Researcher: The target is the anti-anti-sigma regulatory factor from Sphingomonadales: MDMIILPPVIDRTTASALLSQLDQAISGKNDVVVEGRDVTRIGQAGLQLLLSAQLTAASRGVAMTVHASHAMQAAADLTGLTQTFSWVGDSHDQ

The starting binder is a nanobody, numbered sequentially along its chain: EVQLVESGGGLVKPGGSLRLSCAASGRTSSINIMAWFRQAPGKEREFVSAISRIGSTVYADSVKGRFTISRDNAKNSLYLQMNSLRAEDTAVYYCAATGPGSLRLLASEFAYWGQGTLVTVSS

In silico complex, binder last:
């Protein structure tokens, strides 16, 4: 399992580094967990990047679980992308 | 310029508990993710748990429900509470920290490492 913790702010600068690290994780053929509960702000570039990574993982048979913050979910709702993502909410007891 | 020093390792019976500590010193303001790794004799170093500066936690499946990671940013300290210990938990436990920009929880992404503390779980 390959794990990534997202930073609190995902802007154009951090999206570039995130893209590289997601691409490396997906290429490893291990399932990927993206921990996003720290995220307080995410821009359109970050949303597009997470969508692209999720689609790429699916095309390669890699399971990708994204644990979304409230801010991530709100940003997806505003852009109409909520149903395209398969995100896990911010509260899991275990 | 970050030094990590682990403590709290020792000998414990199966089913027992142990609490590990890690003190960070030096230029600690750049540390985002702190983690515990472990290495059993003859095995590769494996991920145990990580915690972000804000407090988000991640656990390896093998320790979920038994181990609890925590962090005190004011003291620059990392902790691992280990409960329900098993023989397979026997290992040298390492404290590790990322530098700026690192997001993946692979050992290669951690810039700073302690010397390790030995945990032995035996009857």
């Amino acid at each position: 399992m390959d794990m990534i913790i997202l930073p609190p702010v995902i802007d154009r600068t951090t999206a570039s580094a995130l893209l590289s690290q997601l691409d490396q994780a997906i290429s490893g053929k291990n399932d990927v967990v993206v921990e996003g509960r720290d995220v307080t702000r995410i821009g359109q570039a970050g949303l597009q990047l997470l969508l692209s990574a999720q689609l790429t993982a699916a095309s390669r048979g890699v399971a990708m679980t994204v644990h979304a913050s409230h801010a991530m979910q709100a940003a997806a709702d505003l852009t109409g992308l909520t149903q395209t993502f398969s995100w896990v909410g911010d509260s899991h007891d275990q | 310029e970050v030094q990590l020093v682990e403590s709290g390792g020792g000998l414990v019976k199966p089913g027992g508990s142990l609490r590990l500590s890690c003190a960070a010193s030096g230029r600690t303001s750049s540390i985002n993710i702190m983690a515990w790794f472990r290495q059993a004799p003859g095995k590769e170093r494996e991920f145990v748990s990580a915690i972000s500066r804000i407090g988000s936690t991640v656990y390896a499946d093998s320790v979920k429900g038994r181990f609890t990671i925590s962090r005190d940013n004011a003291k620059n300290s990392l902790y691992l509470q280990m409960n329900s210990l098993r023989a397979e938990d026997t290992a040298v436990y390492y404290c590790a920290a990322t530098g700026p920009g690192s997001l993946r929880l692979l050992a290669s992404e951690f810039a700073y490492w302690g010397q390790g503390t030995l945990v032995t779980v035996s009857s």

Modeller: Every structure and outcome here is a computational prediction, and none comes from an assay.

Researcher: Does changing the binder's arginine 104 to asparagine, in CDR3, improve affinity?

Modeller: No, predicted affinity drops. Arg104 forms a salt bridge with target Asp2, lies against Ile4, Gln21, Gln24 and Ala25, and hydrogen-bonds to Gln24 and, through its backbone, Gln21. The variant has no reliable pose. Short, neutral asparagine probably cannot replace that reach and charge, and the starting design remains the parent sequence.

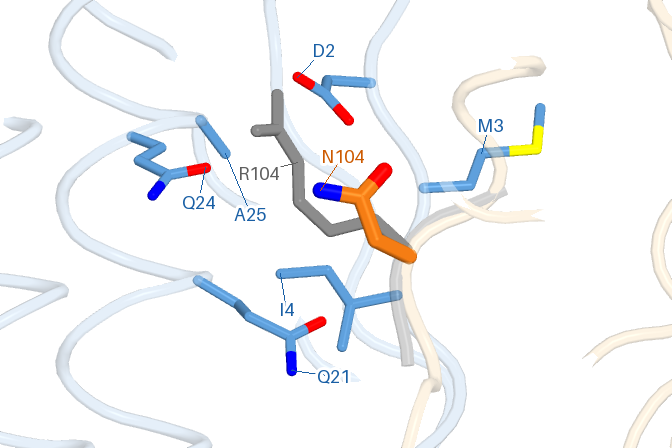
Arginine 104 (gray) to asparagine (orange), overlaid on the parent's pose, with target Asp2, Ile4, Gln21 and Gln24 (blue). The close-ups each come from a single predicted structure, whose polar contacts are dashed; the text goes by what most predictions agree on, which may be fewer bonds.

Researcher: Is isoleucine 33 to valine, in CDR1, a help, a hindrance or neither?

Modeller: Neither, really, in the predictions. Both side chains rest against target Ile5, so isoleucine's extra carbon seems to add little. The parent sequence keeps Ile33.

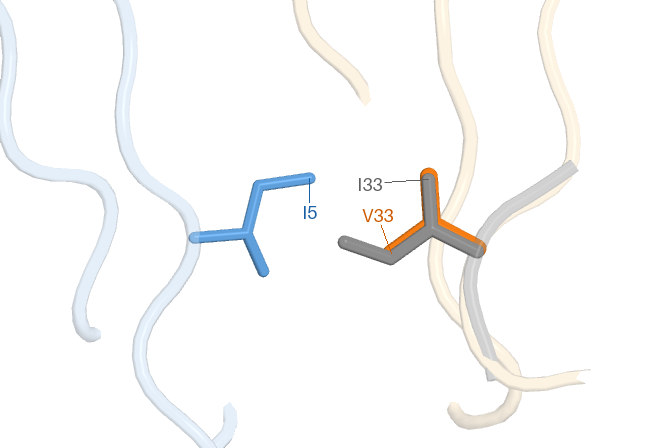
Isoleucine 33 to valine, beside target Ile5.

Researcher: Can I order serine 56 to leucine, in CDR2, without losing binding?

Modeller: No, binding is expected to drop. Ser56 hydrogen-bonds to target Asp38, and the leucine variant cannot be placed with confidence. A greasy side chain with no hydroxyl is probably a poor partner for that carboxylate, so serine stays.

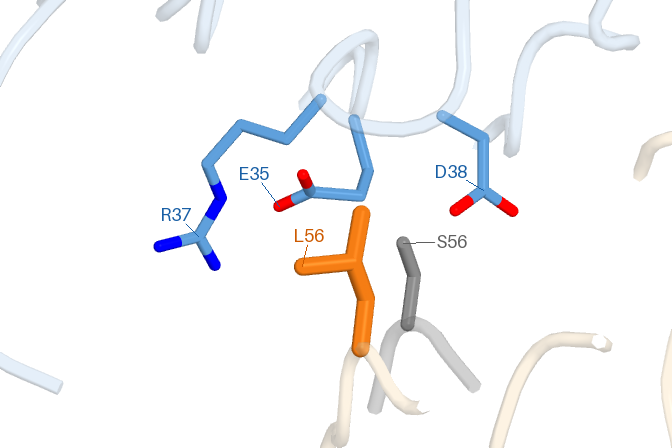
Serine 56 to leucine, with target Glu35, Arg37 and Asp38.

Researcher: What happens if we go with arginine 104 to tyrosine?

Modeller: Modelled binding gets weaker, and no dependable pose emerges. Tyrosine is large but cannot form arginine's salt bridge with target Asp2, which suggests that bulk alone is not enough here. Arg104 stays.

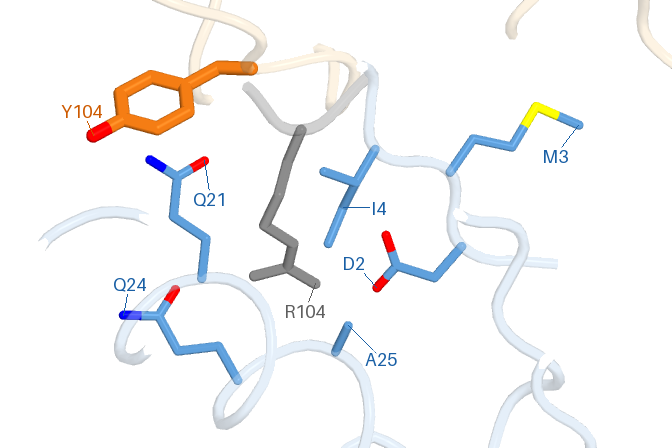
Arginine 104 to tyrosine, overlaid on the parent's pose, with target Asp2, Ile4, Gln21 and Gln24.

Researcher: Characterise the effect of arginine 104 to histidine.

Modeller: Unfavourable: predicted binding suffers, and the binder's placement is uncertain. Histidine is shorter and mostly uncharged at neutral pH, so it probably cannot span from Asp2 on the target's strand to Gln24 on its helix. Arginine, which does, is retained.

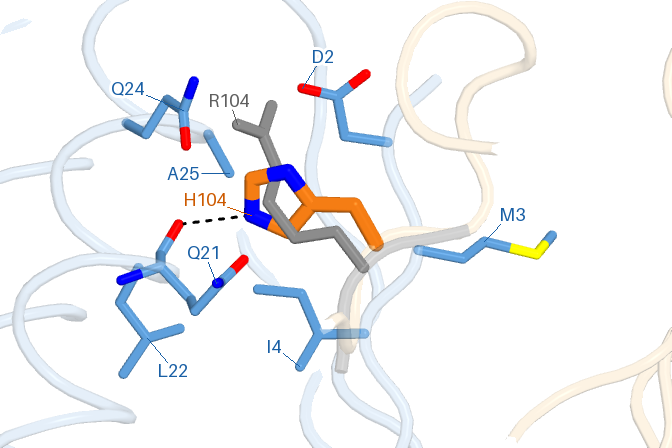
Arginine 104 to histidine, with target Asp2, Ile4, Gln21 and Gln24.

Researcher: Does serine 52 to threonine, in CDR2, improve affinity?

Modeller: No, computed affinity drops. Ser52 hydrogen-bonds to target Asp38, while the variant has no trustworthy pose. Threonine keeps a hydroxyl, so the likely trouble is its extra methyl crowding the site. The parent sequence is unchanged.

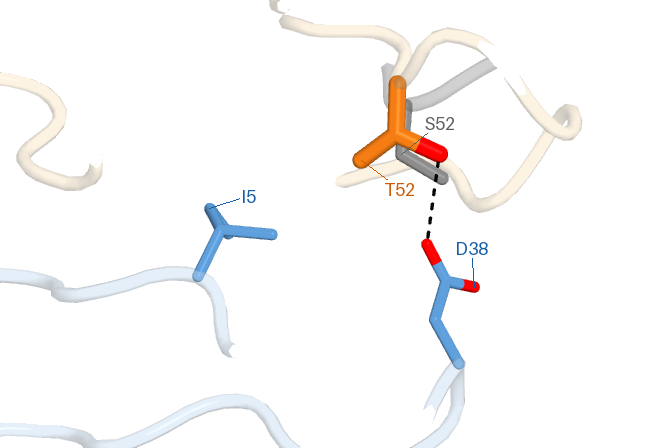
Serine 52 to threonine, with target Ile5 and Asp38.

Researcher: What is your verdict on leucine 103 to tyrosine, in CDR3?

Modeller: A large help to predicted binding. Both residues pair backbone to backbone with target Ile5, sit against Pro7, Leu18 and Gln21, and make a backbone hydrogen bond to Gln21. Since the partners are the same, they don't explain the gain, though the broad aromatic ring may fill the space better. Tyr103 joins the parent sequence.

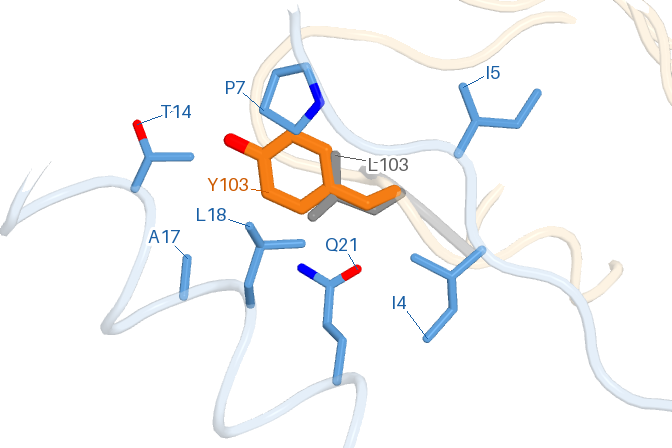
Leucine 103 to tyrosine, with target Ile5, Pro7, Leu18 and Gln21.

Researcher: Can I order tyrosine 103 to alanine without losing binding?

Modeller: No, predicted binding falls sharply. Alanine keeps the backbone pairing with target Ile5 but gives up Pro7, Leu18 and Gln21. Binder Ser102 picks up contacts with target Leu6 and Gln21, while binder Phe47, Ile54 and Val58 lose target Met3, Pro8 and Glu35, respectively. Removing the ring seems to unsettle the wider interface, so Tyr103 stays.

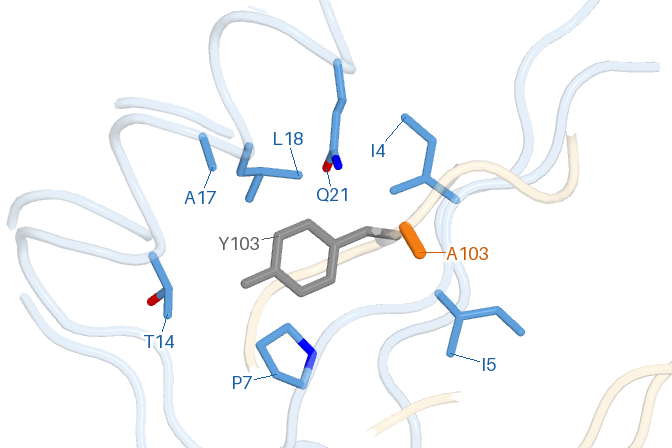
Tyrosine 103 to alanine, with target Ile5, Pro7, Leu18 and Gln21.

Researcher: What happens with serine 52 to tyrosine?

Modeller: Binding gets much weaker in the prediction, with no credible pose. Where serine hydrogen-bonds to target Asp38, there is probably no room for a ring. The change is dropped.

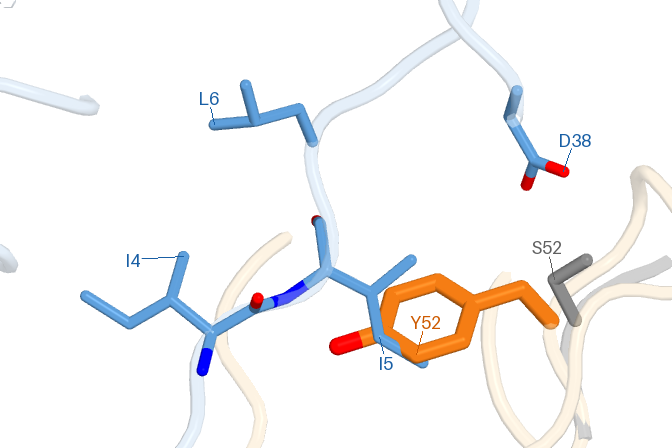
Serine 52 to tyrosine, overlaid on the parent's pose, with target Ile5, Leu6 and Asp38.

Researcher: Characterise the effect of glycine 101 to leucine, in CDR3.

Modeller: Favourable: modelled binding improves. The backbone hydrogen bond to target Gln21 survives, and the new side chain reaches target Thr13. Leucine plausibly buries surface that glycine leaves uncovered. Leu101 is carried forward alongside Tyr103.

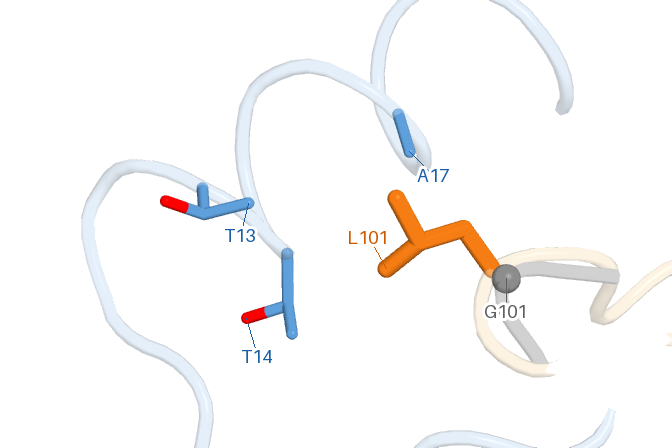
Glycine 101 to leucine, with target Thr13, Thr14 and Ala17.

Researcher: Does serine 56 to aspartate improve affinity?

Modeller: No, predicted affinity drops. Aspartate gains a salt bridge with target Arg37, but loses serine's hydrogen bond to Asp38 and presses a negative charge against both Glu35 and Asp38. Repulsion probably outweighs the new attraction, and Ser56 stays.

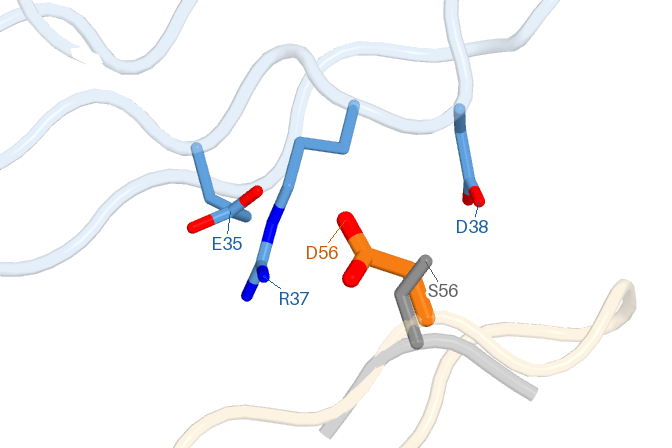
Serine 56 to aspartate, with target Glu35, Arg37 and Asp38.

Researcher: Is tyrosine 103 to glutamine a help, a hindrance or neither?

Modeller: A major hindrance, as computed. In this round's parent sequence, Tyr103 nestles against target Pro7, Thr14 and Leu18. The variant cannot be reliably positioned, and a flexible polar amide presumably suits that largely nonpolar patch poorly. Tyrosine is kept.

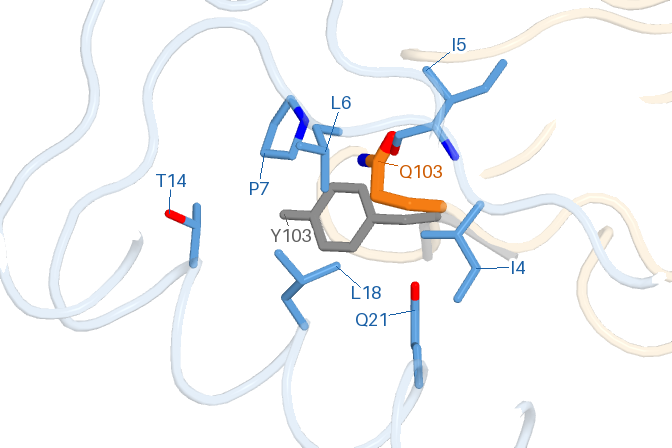
Tyrosine 103 to glutamine, with target Pro7, Thr14, Leu18 and Gln21.

Researcher: Can I order tyrosine 103 to serine and still keep binding?

Modeller: No, binding is expected to drop steeply, and the pose is unresolved. Serine offers a hydroxyl without the ring, which points to the ring as what matters against target Pro7, Thr14 and Leu18. Tyr103 remains.

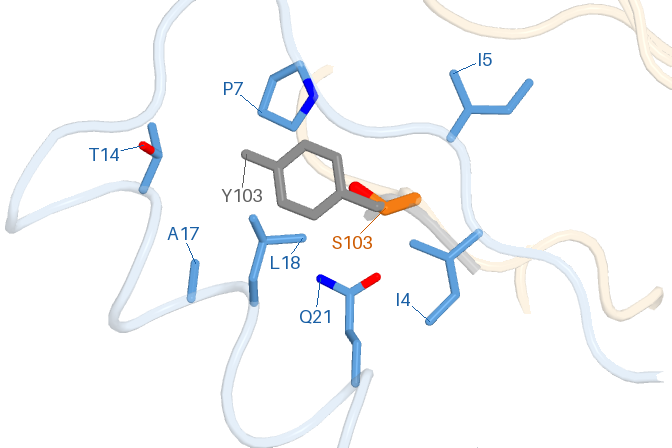
Tyrosine 103 to serine, with target Pro7, Thr14, Leu18 and Gln21.

Researcher: What happens if we go with isoleucine 54 to alanine, in CDR2?

Modeller: Nothing really; predicted binding is roughly unchanged. Alanine loses isoleucine's contact with target Pro8 but still touches Asp38. Binder Ser56 gains further hydrogen bonds to that aspartate, which may compensate. The parent sequence keeps Ile54.

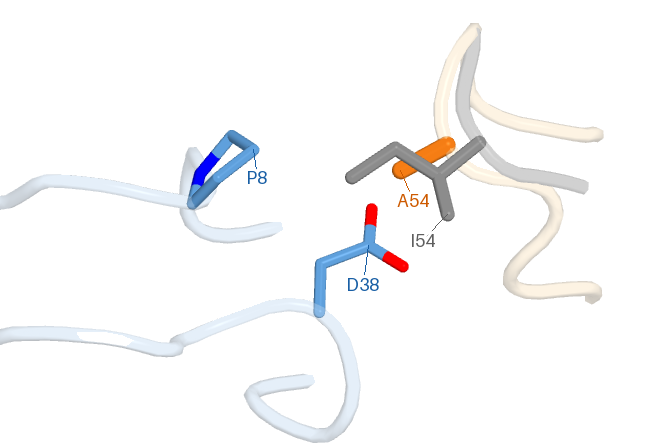
Isoleucine 54 to alanine, with target Pro8 and Asp38.

Researcher: Characterise the effect of leucine 105 to phenylalanine, in CDR3.

Modeller: Strongly unfavourable: computed binding suffers badly. Leu105 pairs its backbone with that of target Met3 and lays its side chain on Met3 and Ile5. Phenylalanine yields no convincing pose, perhaps because its larger, rigid ring cannot fit while the backbones stay paired. Leucine stays.

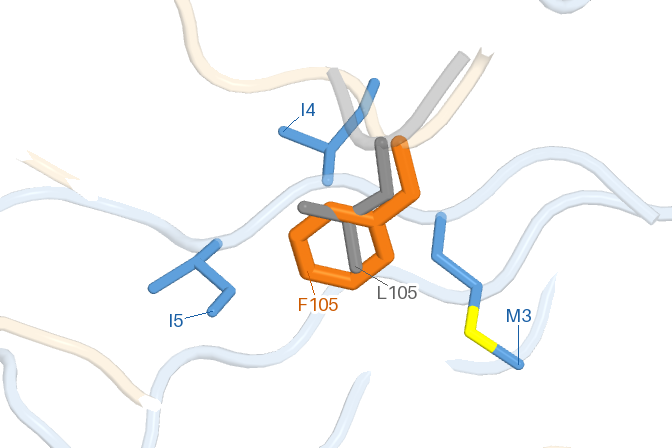
Leucine 105 to phenylalanine, with target Met3, Ile4 and Ile5.

Researcher: Does serine 52 to arginine improve affinity?

Modeller: No, modelled affinity drops a long way. Arginine could in principle turn serine's hydrogen bond with target Asp38 into a salt bridge, but no reliable pose supports that. Size again seems the obstacle, and the change is set aside.

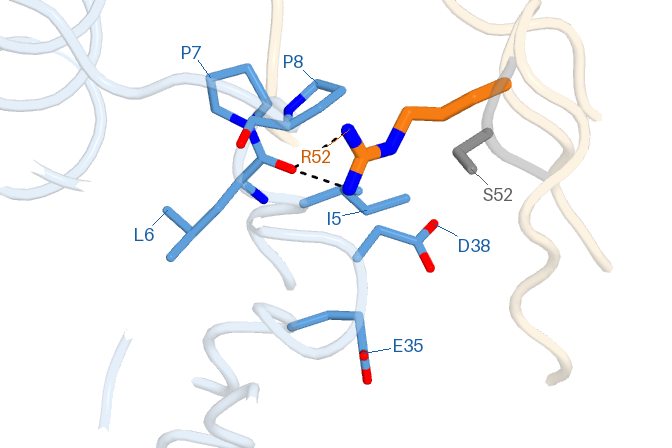
Serine 52 to arginine, with target Ile5, Pro8, Glu35 and Asp38.

Researcher: What is your verdict on isoleucine 54 to glycine?

Modeller: A hindrance to predicted binding. Glycine loses target Pro8 and only grazes Asp38, although binder Ser56 gains a backbone hydrogen bond to that aspartate. Since alanine is tolerated, even a methyl may be enough to maintain contact or restrain the loop. Ile54 stays.

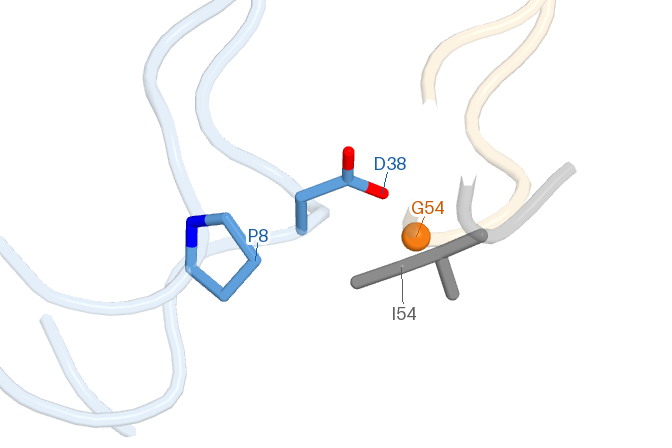
Isoleucine 54 to glycine, with target Pro8 and Asp38.

Researcher: Can I order serine 52 to glycine without losing binding?

Modeller: Yes, binding is predicted to improve. Glycine gives up the hydrogen bond to target Asp38 and only brushes it and Ile5, and binder Leu101 loses target Thr13. However, binder Arg53 now meets target Pro8, and the backbones of binder Arg53 and Ile54 both hydrogen-bond to Asp38. Removing the side chain probably lets the loop settle around that aspartate. Gly52 enters the parent sequence.

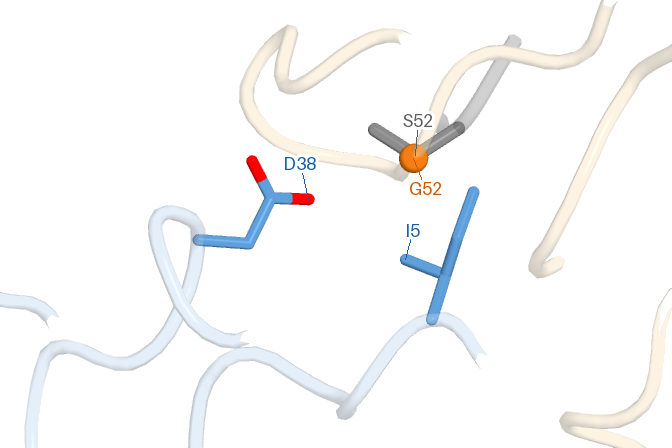
Serine 52 to glycine, with target Ile5 and Asp38.

Researcher: What happens with glycine 52 to phenylalanine?

Modeller: Predicted binding gets far weaker, with no well-defined pose. A ring near target Ile5 and Asp38 would probably block the close approach that glycine allows. Gly52 stays.

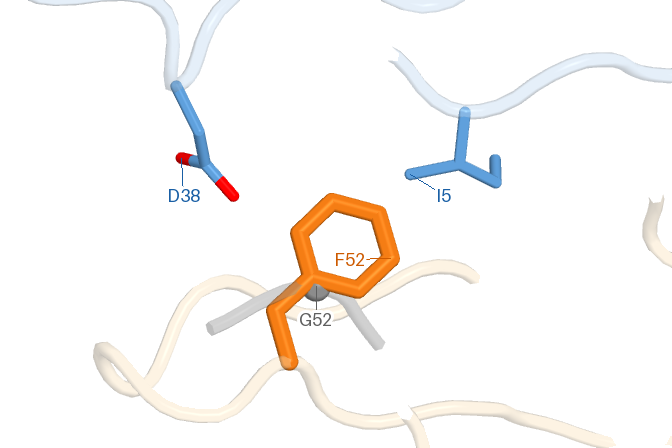
Glycine 52 to phenylalanine, with target Ile5 and Asp38.

Researcher: Which design is best overall?

Modeller: The one combining serine 52 to glycine, glycine 101 to leucine and leucine 103 to tyrosine. It has a confidently modelled interface and is predicted to bind far better than the start: EVQLVESGGGLVKPGGSLRLSCAASGRTSSINIMAWFRQAPGKEREFVSAIGRIGSTVYADSVKGRFTISRDNAKNSLYLQMNSLRAEDTAVYYCAATGPLSYRLLASEFAYWGQGTLVTVSS

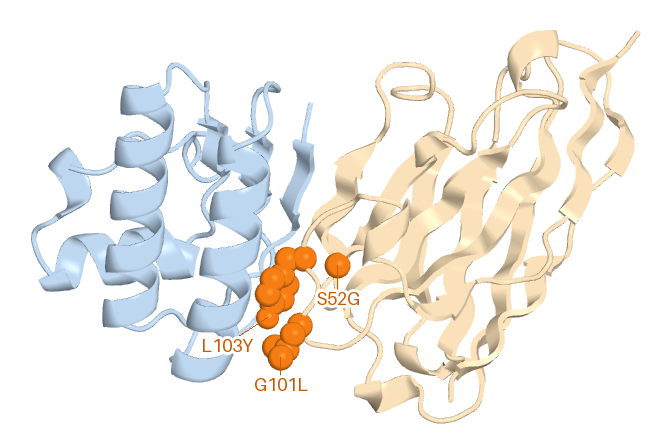
The whole final complex, with the target pale blue, the binder pale orange and side chains that differ from the start as orange spheres.

Researcher: What does this target want from a binder?

Modeller: The predictions favour a CDR3 that pairs with the target's strand, binder 103 with target Ile5 and binder 105 with target Met3, while also covering the nearby helix. Among the residues tried, that means aromatic tyrosine at 103, leucine at 101 and 105, and long, positive arginine at 104 to reach target Asp2 and Gln24.

In CDR2, they favour a loop that surrounds target Asp38 with backbone hydrogen bonds from binder positions 53 to 56, with glycine at 52, serine's hydroxyl at 56 and at least a methyl at 54. Binder Ile33, Phe47 and Val58 add nonpolar contact over target Met3 and Ile5, and valine serves about as well at 33.

They argue against bulk at 52, glycine at 54, leucine or a negative charge at 56, small or flexible polar side chains at 103, uncharged replacements at 104 and phenylalanine at 105.